The target is thiamine-phosphate synthase.

Target sequence: MNPNTPPNRCRIVLIAPPSVQPGDVEAALAGGDVASVILPAEGTDEVSFQNFAEKVAAAAREAGVAVVVAGDTRVAGRIQADGIHVEGKKAALAEAVEHYQERMMVGVGGAKTRDDALELGEERPDYIFFGRFGYDNKPEPHSRNLSLGQWWAEMIEIPCIVMAGSDLASVEAVAATGVEFVALSSAVFGEGIDPREAVARANALLDETAPHFEG

Starting binder sequence: MDVSFESVKARKLARLRAKLAATEDPARAAELREFIAELEAMSDPDDPLLSSLSYYLERYRLFEAGLGPPGISRATLDFYARAIKRVYPDFEPR

Predicted complex (target, then binder):
Amino acid sequence: MNPNTPPNRCRIVLIAPPSVQPGDVEAALAGGDVASVILPAEGTDEVSFQNFAEKVAAAAREAGVAVVVAGDTRVAGRIQADGIHVEGKKAALAEAVEHYQERMMVGVGGAKTRDDALELGEERPDYIFFGRFGYDNKPEPHSRNLSLGQWWAEMIEIPCIVMAGSDLASVEAVAATGVEFVALSSAVFGEGIDPREAVARANALLDETAPHFEG
Amino acid sequence: MDVSFESVKARKLARLRAKLAATEDPARAAELREFIAELEAMSDPDDPLLSSLSYYLERYRLFEAGLGPPGISRATLDFYARAIKRVYPDFEPR
């Protein structure tokens, strides 16, 4: 249980694809502050994905961390996820907002341009994600995601998440844009990495370097 | 705390103008001028891109009072509080 007041700076969102062991997610959550875990289905069969998601959700619930399911709204319902994540176009997002937003978080990804992002924002999702699941193997964050995130955070009220690179230190560049959240995946769950230590170190880097939000 | 369209717009413009005044990089300054011009041109008070804080605050208040839908978690409200706090740093989520 981590009941502390959220830090007044960019916070971590974990992306845990089904290839990640649920125990590694539990270890990551023990490393310090995490706002949410996103579970992308990534084409995994429904039974396997549900088994994975149930175990992660149990660990996240114990830690007081929100769980968001991307790509399978039936599994999201069965595990009582805190939210769903829609990849795609305005119409799909509008449908998800209409059907789910009353009782859970609805997030969106897939925007590649400012116009895409503004079109999605018209539906008032609970967050927008600049990044692509499974595409963080380079050490640095993708420059397009940084640019979109910086512009969005400066102009738009809807919170945004920007995906970091595989180098844990890349959280600094993401946080410097002023975005509310930095997403980590391979930097925490990659081969040979201790997920607990990685999350603790990422929080320490953010504590040291991230701009504080101020009025 | 005033989360109206006009108040949020005014606060965001003030933040951008302060950043512009402090910026030494000409490319960054040009970008900030572009952002300011775009924000100044926004005039629809129902524009969800500038009116979302009142929505998030209403959901936060319902949850705090125990009146929210059963699916709303504290973790979900932390997303809302984060957005509110960026514009209103004295906001204390509970």

All structures and effects described here are predictions from a model, and none has been checked by experiment.

## Step 1: Val8, Phe79 and Arg86

Binder Val8 to Phe, Phe79 to Leu and Arg86 to Leu are introduced together. On the target, Val8 touches Glu157, Phe79 rests against Ser36, Met105, Tyr127 and Phe181, and Arg86 pairs with Glu180 while hydrogen bonding to the Ala153 and Ile156 backbone.

The calculation strongly disfavors the combination and finds no reliable bound arrangement. Leucine cannot reproduce arginine's polar bonds, a plausible cause, although the three effects cannot be separated.

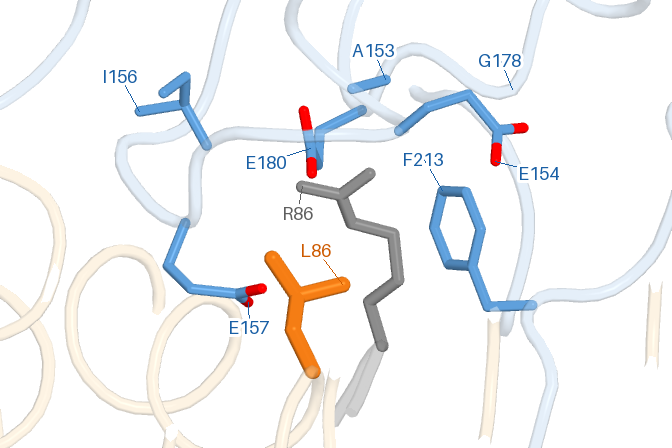
Arg86 to Leu near target Ala153, Ile156 and Glu180, with the old side chain gray, the new one orange and target residues blue. Only one of the repeated predictions is pictured each time, with dashes for its possible hydrogen bonds; the description keeps to bonds found in a majority of the models.

## Step 2: Arg15 and Leu16

In the first helix, Arg15 to Lys and Leu16 to Phe alter residues that respectively graze target Glu214 and lean on Glu154.

Predicted stability is essentially unchanged, and the parent sequence is retained. Phe16 additionally reaches target Met155 and Lys15 remains peripheral, while binder Ser52 loses its hydrogen bond to target Arg124. Small gains and losses may cancel.

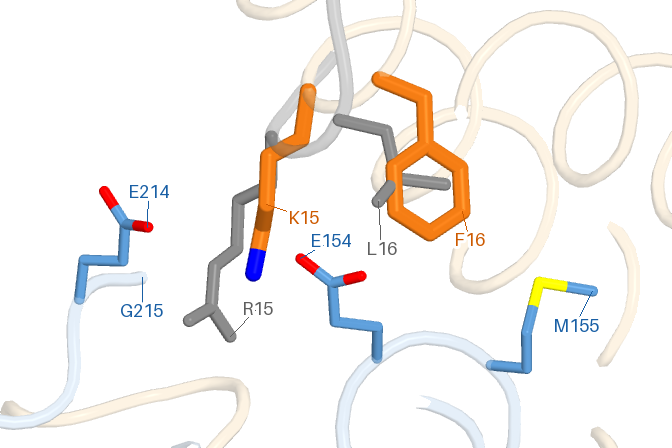
Leu16 to Phe and Arg15 to Lys beside target Glu154, Met155, Glu214 and Gly215.

## Step 3: Lys12 and Pro48

Lys12, which hydrogen bonds to the target's Met155 backbone, changes to Glu. Pro48, a loop residue against target Glu122 and Arg124, changes to Lys.

The pair is predicted to destabilize the complex severely, leaving its geometry uncertain. Glu12 may be repelled by target Glu154 and Glu157, and the loop may miss proline's rigidity.

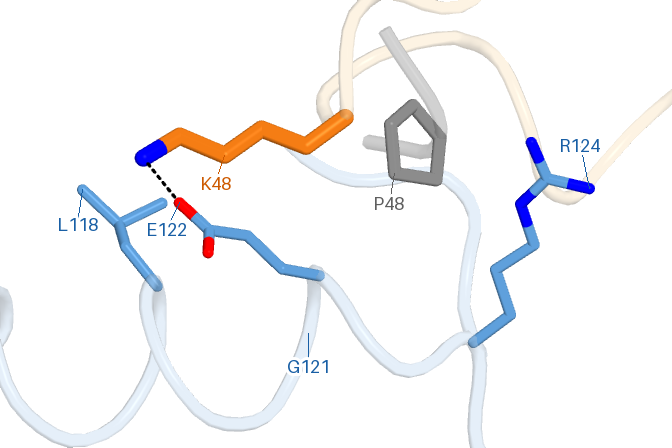
Pro48 to Lys near target Leu118, Gly121, Glu122 and Arg124.

## Step 4: Leu49 and Ser52

The replacements are Leu49 to Lys and Ser52 to Pro. Leu49 contacts target Leu118, Gly121 and Ile156, Ser52 hydrogen bonds to Arg124, and both bond through their backbones to Glu157.

This variant is disfavored by the calculation. Lys49 lies against target Met155 and Ile156, and Pro52 against Glu157 and Ile158, without those hydrogen bonds. Proline lacks an amide hydrogen and may distort the beginning of the third helix.

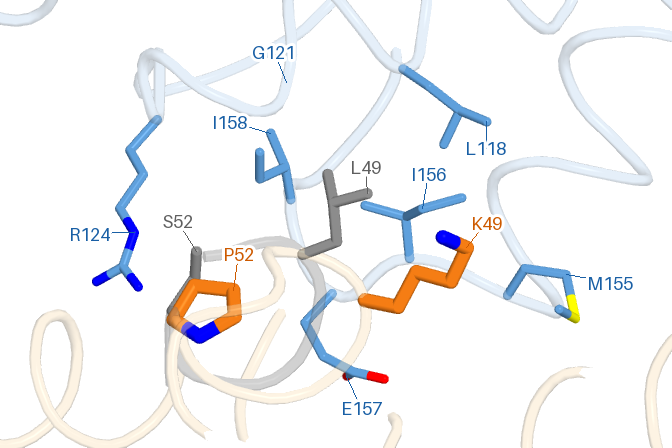
Leu49 to Lys and Ser52 to Pro near target Arg124, Ile156 and Glu157.

## Step 5: Ser73, Phe79 and Arg82

Ser73 to Ala removes a hydroxyl bonded to target Asp82. In the fourth helix, Phe79 to Val shrinks the side chain against target Met105 and Phe181, and Arg82 to Gln alters one touching Glu180, Phe181 and Phe213.

The calculation favors this set, which becomes the parent sequence. Ala73 makes little contact, Val79 keeps Met105 and Phe181, and Gln82 hydrogen bonds to the target backbone at Arg9 and Glu180. A neutral amide may suit the neighborhood of target Arg11 better than another positive charge, though no replacement is tested alone.

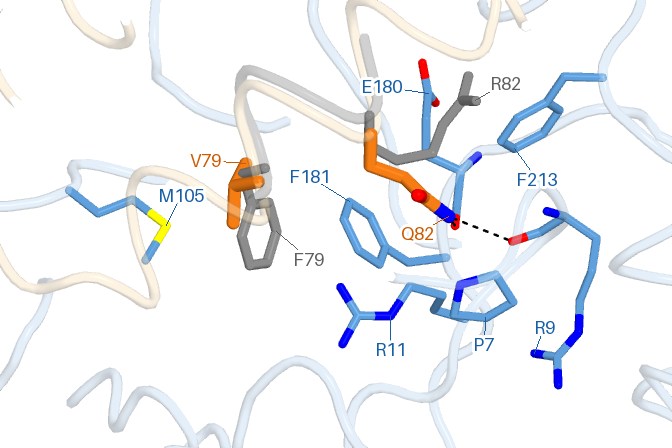
Arg82 to Gln and Phe79 to Val among target Arg9, Arg11, Met105, Glu180 and Phe181.

## Step 6: Leu39 and Leu49

Leu39, against target Met155, changes to Ile, and Leu49, against target Leu118, Gly121 and Ile156, changes to Arg.

Together they are predicted to stabilize the complex, and both are carried forward. Ile39 still touches Met155. Arg49 keeps only Ile156 and the backbone bond to Glu157, while binder Glu38 gains contact with Met155 and Asp46 a backbone bond to target Arg124. The benefit may come from these neighboring adjustments.

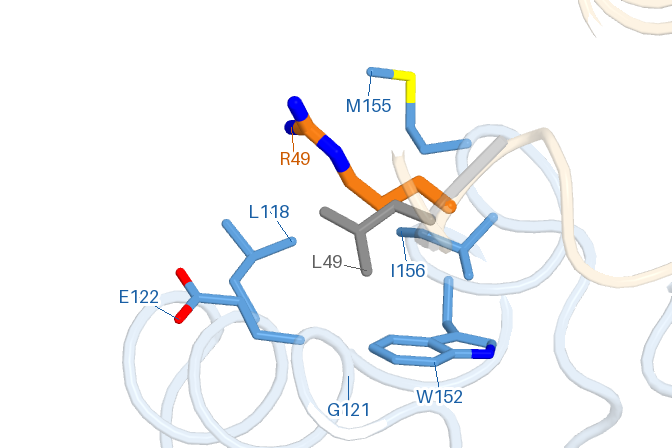
Leu49 to Arg near target Leu118, Gly121 and Ile156.

## Step 7: Phe35 and Val87

Phe35 to Tyr adds a hydroxyl to a ring lying on target Trp151 and Met155. Val87 to Ser alters a residue only brushing target Glu157 and Gly215.

The pair is favored by the calculation and joins the parent sequence. Tyr35 preserves the ring contacts and hydrogen bonds to target Arg114, while Ser87 bonds to Glu157. Either new bond, or both, could account for the gain.

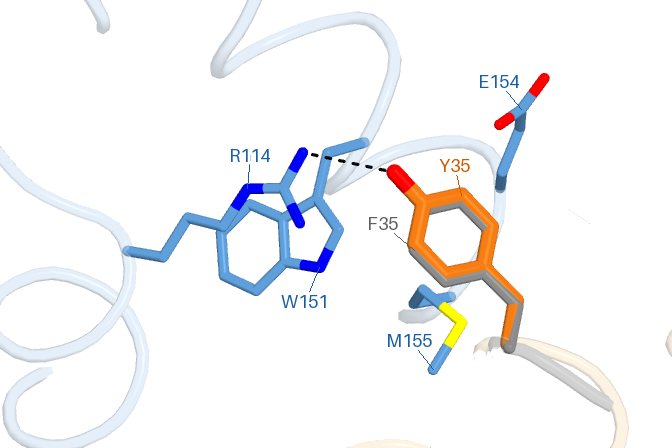
Phe35 to Tyr beside target Arg114, Trp151, Glu154 and Met155.

## Step 8: Tyr35, Arg59 and Ser87

Tyr35 to Arg, Arg59 to Val and Ser87 to Val each replace a hydrogen-bonding residue. Their respective target partners are Arg114, the Gln101 and Glu102 backbone, and Glu157.

Destabilization is predicted, so the parent sequence stands. Neither valine holds a contact. Arg35 forms a salt bridge with target Glu154 but sits near the positive Arg114, which probably compounds the lost bonds.

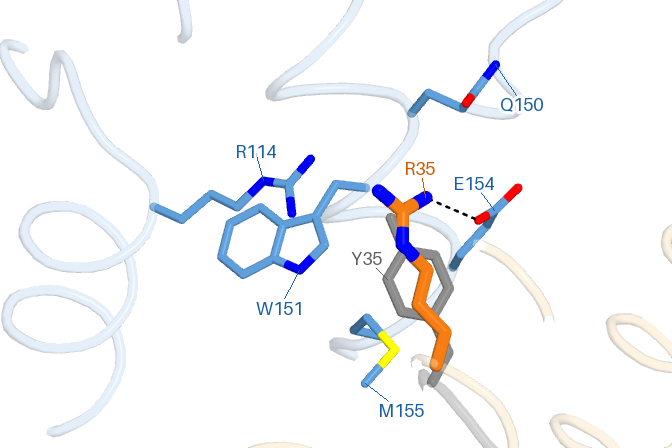
Tyr35 to Arg near target Arg114 and Glu154.

## Step 9: Tyr35 and Pro48

Tyr35 to Arg, again removing the bond to target Arg114, is paired with Pro48 to Leu, beside target Glu122 and Arg124.

The calculation disfavors the pair. Leu48 shifts to target Gly121, Arg124 and Ile158, and binder Lys12 loses its bonds to the target backbone. Arg35 again approaches Arg114, so repulsion may contribute.

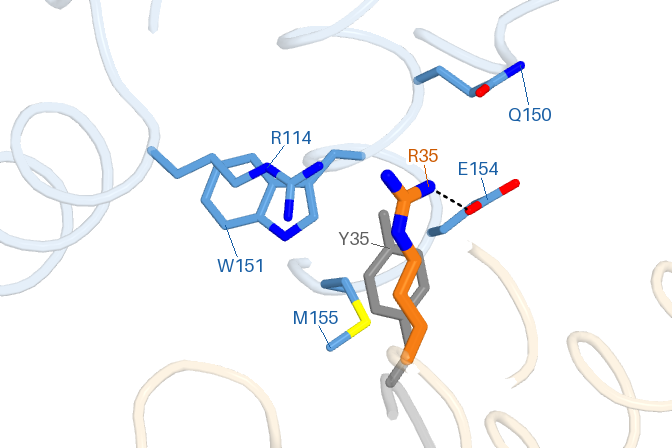
Tyr35 to Arg beside target Arg114, Trp151 and Met155.

## Step 10: Tyr35, Pro48 and Thr76

Tyr35 to Arg and Pro48 to Leu are now joined by Thr76 to Val, at a fourth-helix position touching target Met105.

This trio is also predicted to destabilize the complex. Val76 adds contact with target Asp82, but binder Glu31 loses its salt bridge to target Arg114, perhaps disturbed by Arg35.

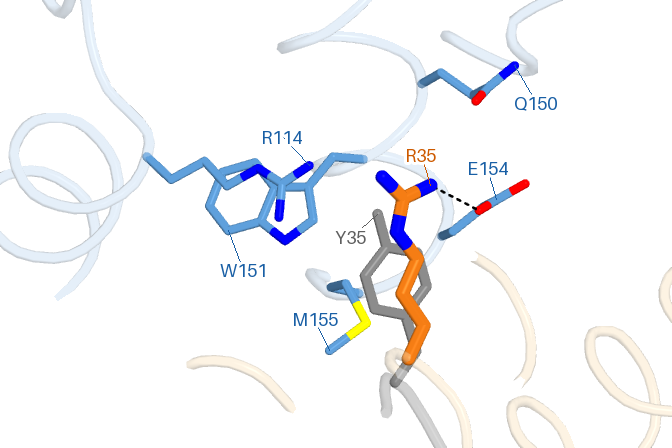
Tyr35 to Arg among target Arg114, Gln150 and Glu154.

## Step 11: Arg15 and Pro48

Arg15 to Lys, at the margin near target Glu214, accompanies Pro48 to Leu, against target Glu122 and Arg124.

The variant is disfavored. Lys15 touches target Gly215 and Leu48 keeps proline's partners, but the backbone bond from binder Asp46 to Arg124 disappears. Since Lys15 appeared tolerated in step 2, a looser loop is the likelier cause.

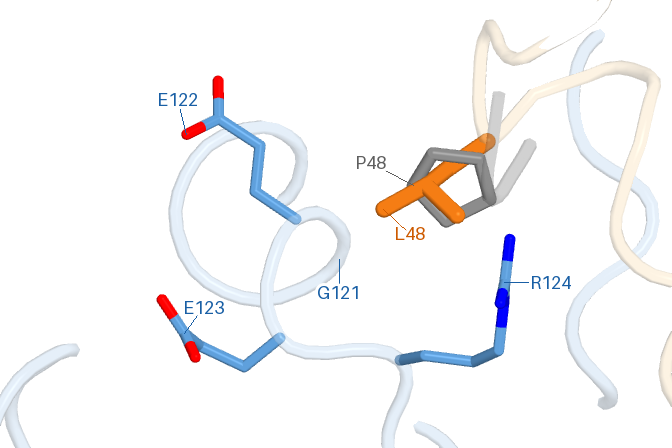
Pro48 to Leu beside target Glu122 and Arg124.

## Step 12: Pro48 and Ala65

Pro48 to Leu, against target Glu122 and Arg124, is combined with Ala65 to Arg, at a third-helix position without lasting target contact.

The model predicts a less stable complex. Leu48 keeps both partners and Arg65 finds none, so the contacts do not explain the result.

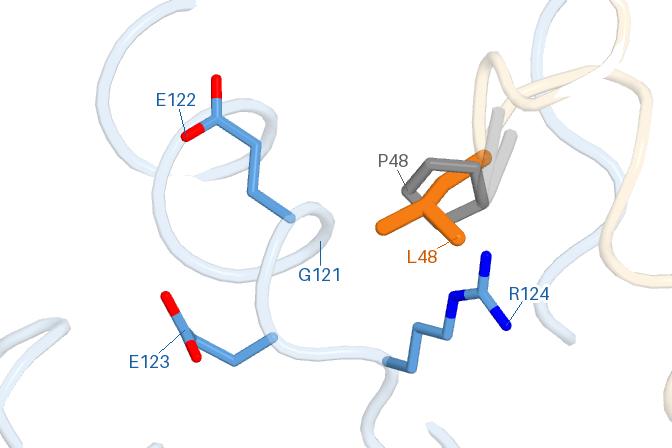
Pro48 to Leu near target Gly121, Glu122, Glu123 and Arg124.

## Step 13: Asp47 and Pro48

Asp47 to Ser and Pro48 to Leu alter adjacent loop residues, both near target Arg124, which Asp47 only grazes.

The calculation disfavors them. Ser47 stays marginal, Leu48 moves toward target Leu118 and Ile156, and binder Lys12 trades its backbone partners Ala153 and Glu154 for Met155. The recurring losses with Leu48 suggest that proline helps shape this loop.

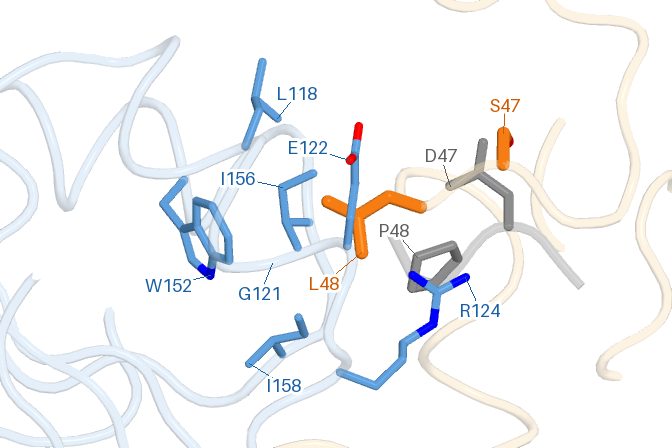
Pro48 to Leu and Asp47 to Ser near target Leu118, Arg124 and Ile156.

## Step 14: Arg11, Ser51 and Lys85

The replacements are Arg11 to Ala, Ser51 to Gly and Lys85 to Glu. On the target, Arg11 skims Gly215, Ser51 hydrogen bonds to Arg124, and Lys85 bonds to the Pro6 and Pro7 backbone.

A large destabilization is predicted. Ala11 and Gly51 lose contact, and Glu85 scarcely reaches target Asn8. Glutamate cannot donate hydrogen bonds to backbone carbonyls, which probably explains part of the loss.

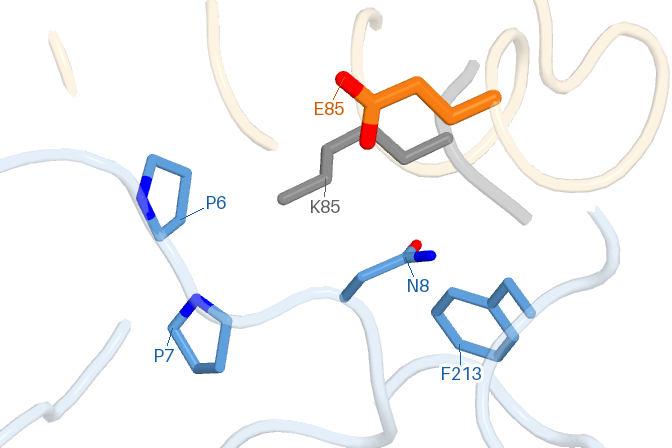
Lys85 to Glu beside target Pro6, Pro7 and Asn8.

## Step 15: Val8, Arg49 and Tyr80

Val8 to Arg, Arg49 to Trp and Tyr80 to Arg affect contacts with target Glu157, Ile156 and Asp126, respectively, the last including a hydrogen bond.

The set is strongly disfavored by the calculation. Yet Arg8 and Arg80 form salt bridges with those acids, and Trp49 adds target Leu118. Binder Lys12 loses several contacts, suggesting that the new pairings come at the expense of existing ones.

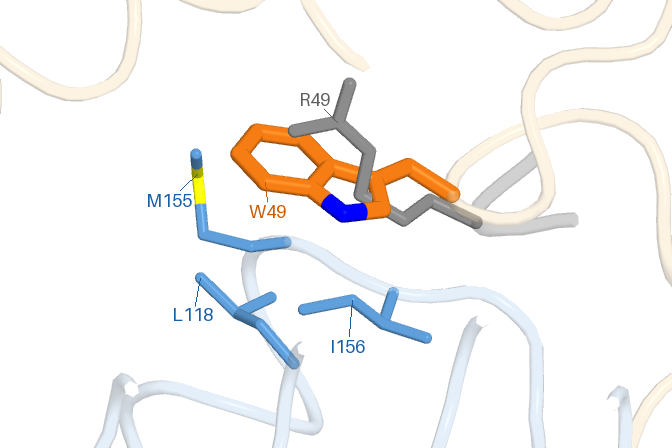
Arg49 to Trp near target Leu118, Met155 and Ile156.

## Step 16: Ser4 and Tyr35

Ser4 to Thr, away from the interface, accompanies Tyr35 to Arg, which removes the ring on target Trp151 and the bond to Arg114.

The pair is predicted to destabilize the complex. Thr4 makes no contact, so this step points most directly to Arg35. Its salt bridge to target Glu154 apparently cannot offset the like charge beside Arg114, which again loses binder Glu31.

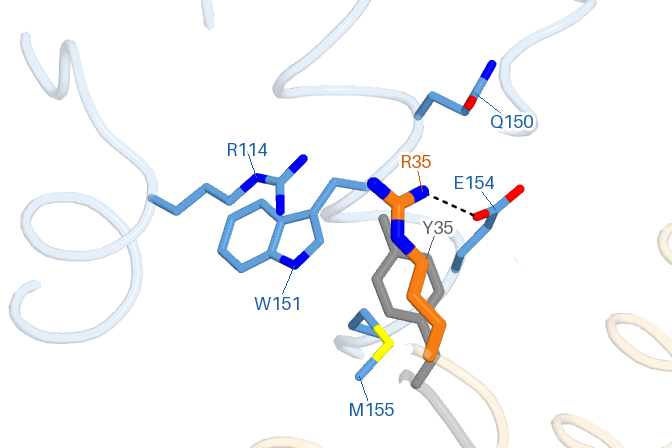
Tyr35 to Arg near target Arg114, Trp151 and Glu154.

## Step 17: Glu38, Ser52 and Ala83

Glu38 to Tyr, Ser52 to Asn and Ala83 to Tyr enlarge residues touching target Met155, Ile158 (faintly) and Pro159, respectively.

The calculation heavily disfavors the combination. Tyr38 reaches target Leu118, Asn52 bonds to Arg124, and Tyr83 touches Phe181 and bonds to the Asp126 backbone. However, binder Asp46 and Ser51 lose their bonds to Arg124, so the added bulk may displace the binder.

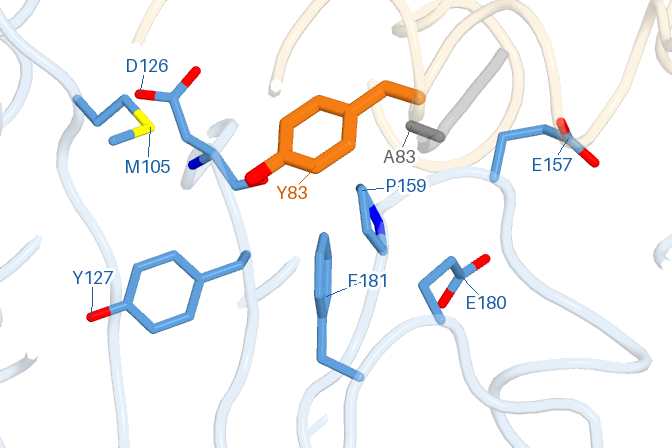
Ala83 to Tyr among target Asp126, Pro159 and Phe181.

## Step 18: Arg28 and Pro93

Arg28 to Leu removes a salt bridge to target Glu154, and Pro93 to Ala alters a tail residue without persistent contact.

A loss of stability is predicted. Neither new residue engages the target. Binder Arg15 takes up a salt bridge with Glu154, but apparently does not compensate.

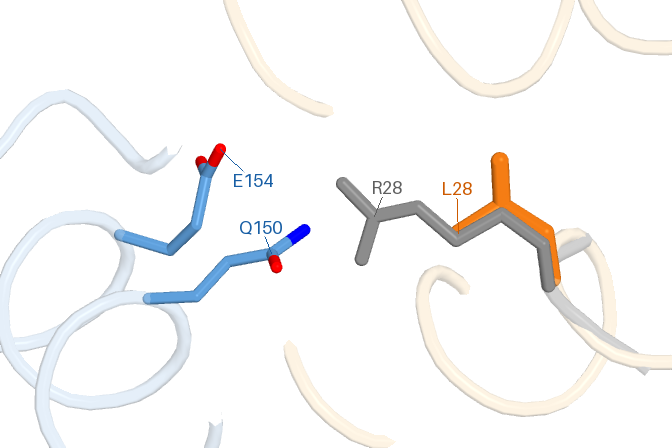
Arg28 to Leu near target Gln150 and Glu154.

## What the predictions favor

The best design is the parent sequence from step 7, which the calculation strongly favors over the start. It carries Tyr35, Ile39, Arg49, Ala73, Val79, Gln82 and Ser87.

Final binder sequence: MDVSFESVKARKLARLRAKLAATEDPARAAELREYIAEIEAMSDPDDPRLSSLSYYLERYRLFEAGLGPPGIARATLDVYAQAIKRSYPDFEPR

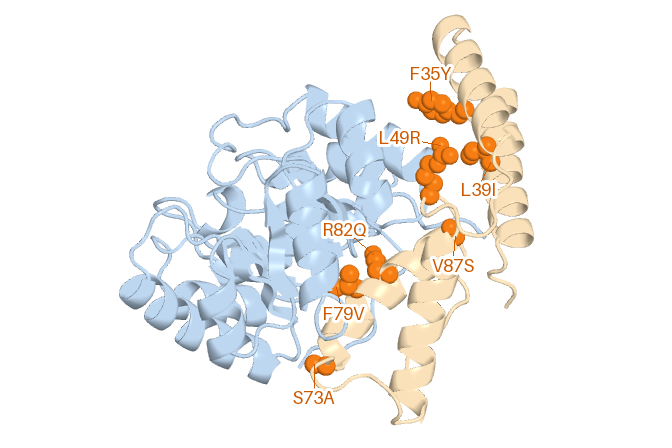
The final complex, with the target pale blue, the binder pale orange and side chains that differ from the start as orange spheres.

The predictions favor positive side chains at binder positions 12, 19 and 28 around target Glu154 and Glu157. Tyrosine at 35 covers target Trp151 and Met155 and, with Glu31, engages Arg114. Proline at 48 and serine at 51 suit the surface around target Arg124.

In the fourth helix, the favored pattern is compact nonpolar residues at 79 and 83, against target Met105, Phe181 and Pro159. Hydrogen-bond donors surround them: Gln82, Lys85 and Arg86 for the target backbone, and Tyr80 and Ser87 for target Asp126 and Glu157.

The predictions argue most consistently against arginine at 35 and leucine at 48. Acids at 12 or 85, proline at 52 and a large ring at 83 also appear unwelcome, though each occurs in only one combination. Added contacts seem to offer little when they displace the existing hydrogen bonds.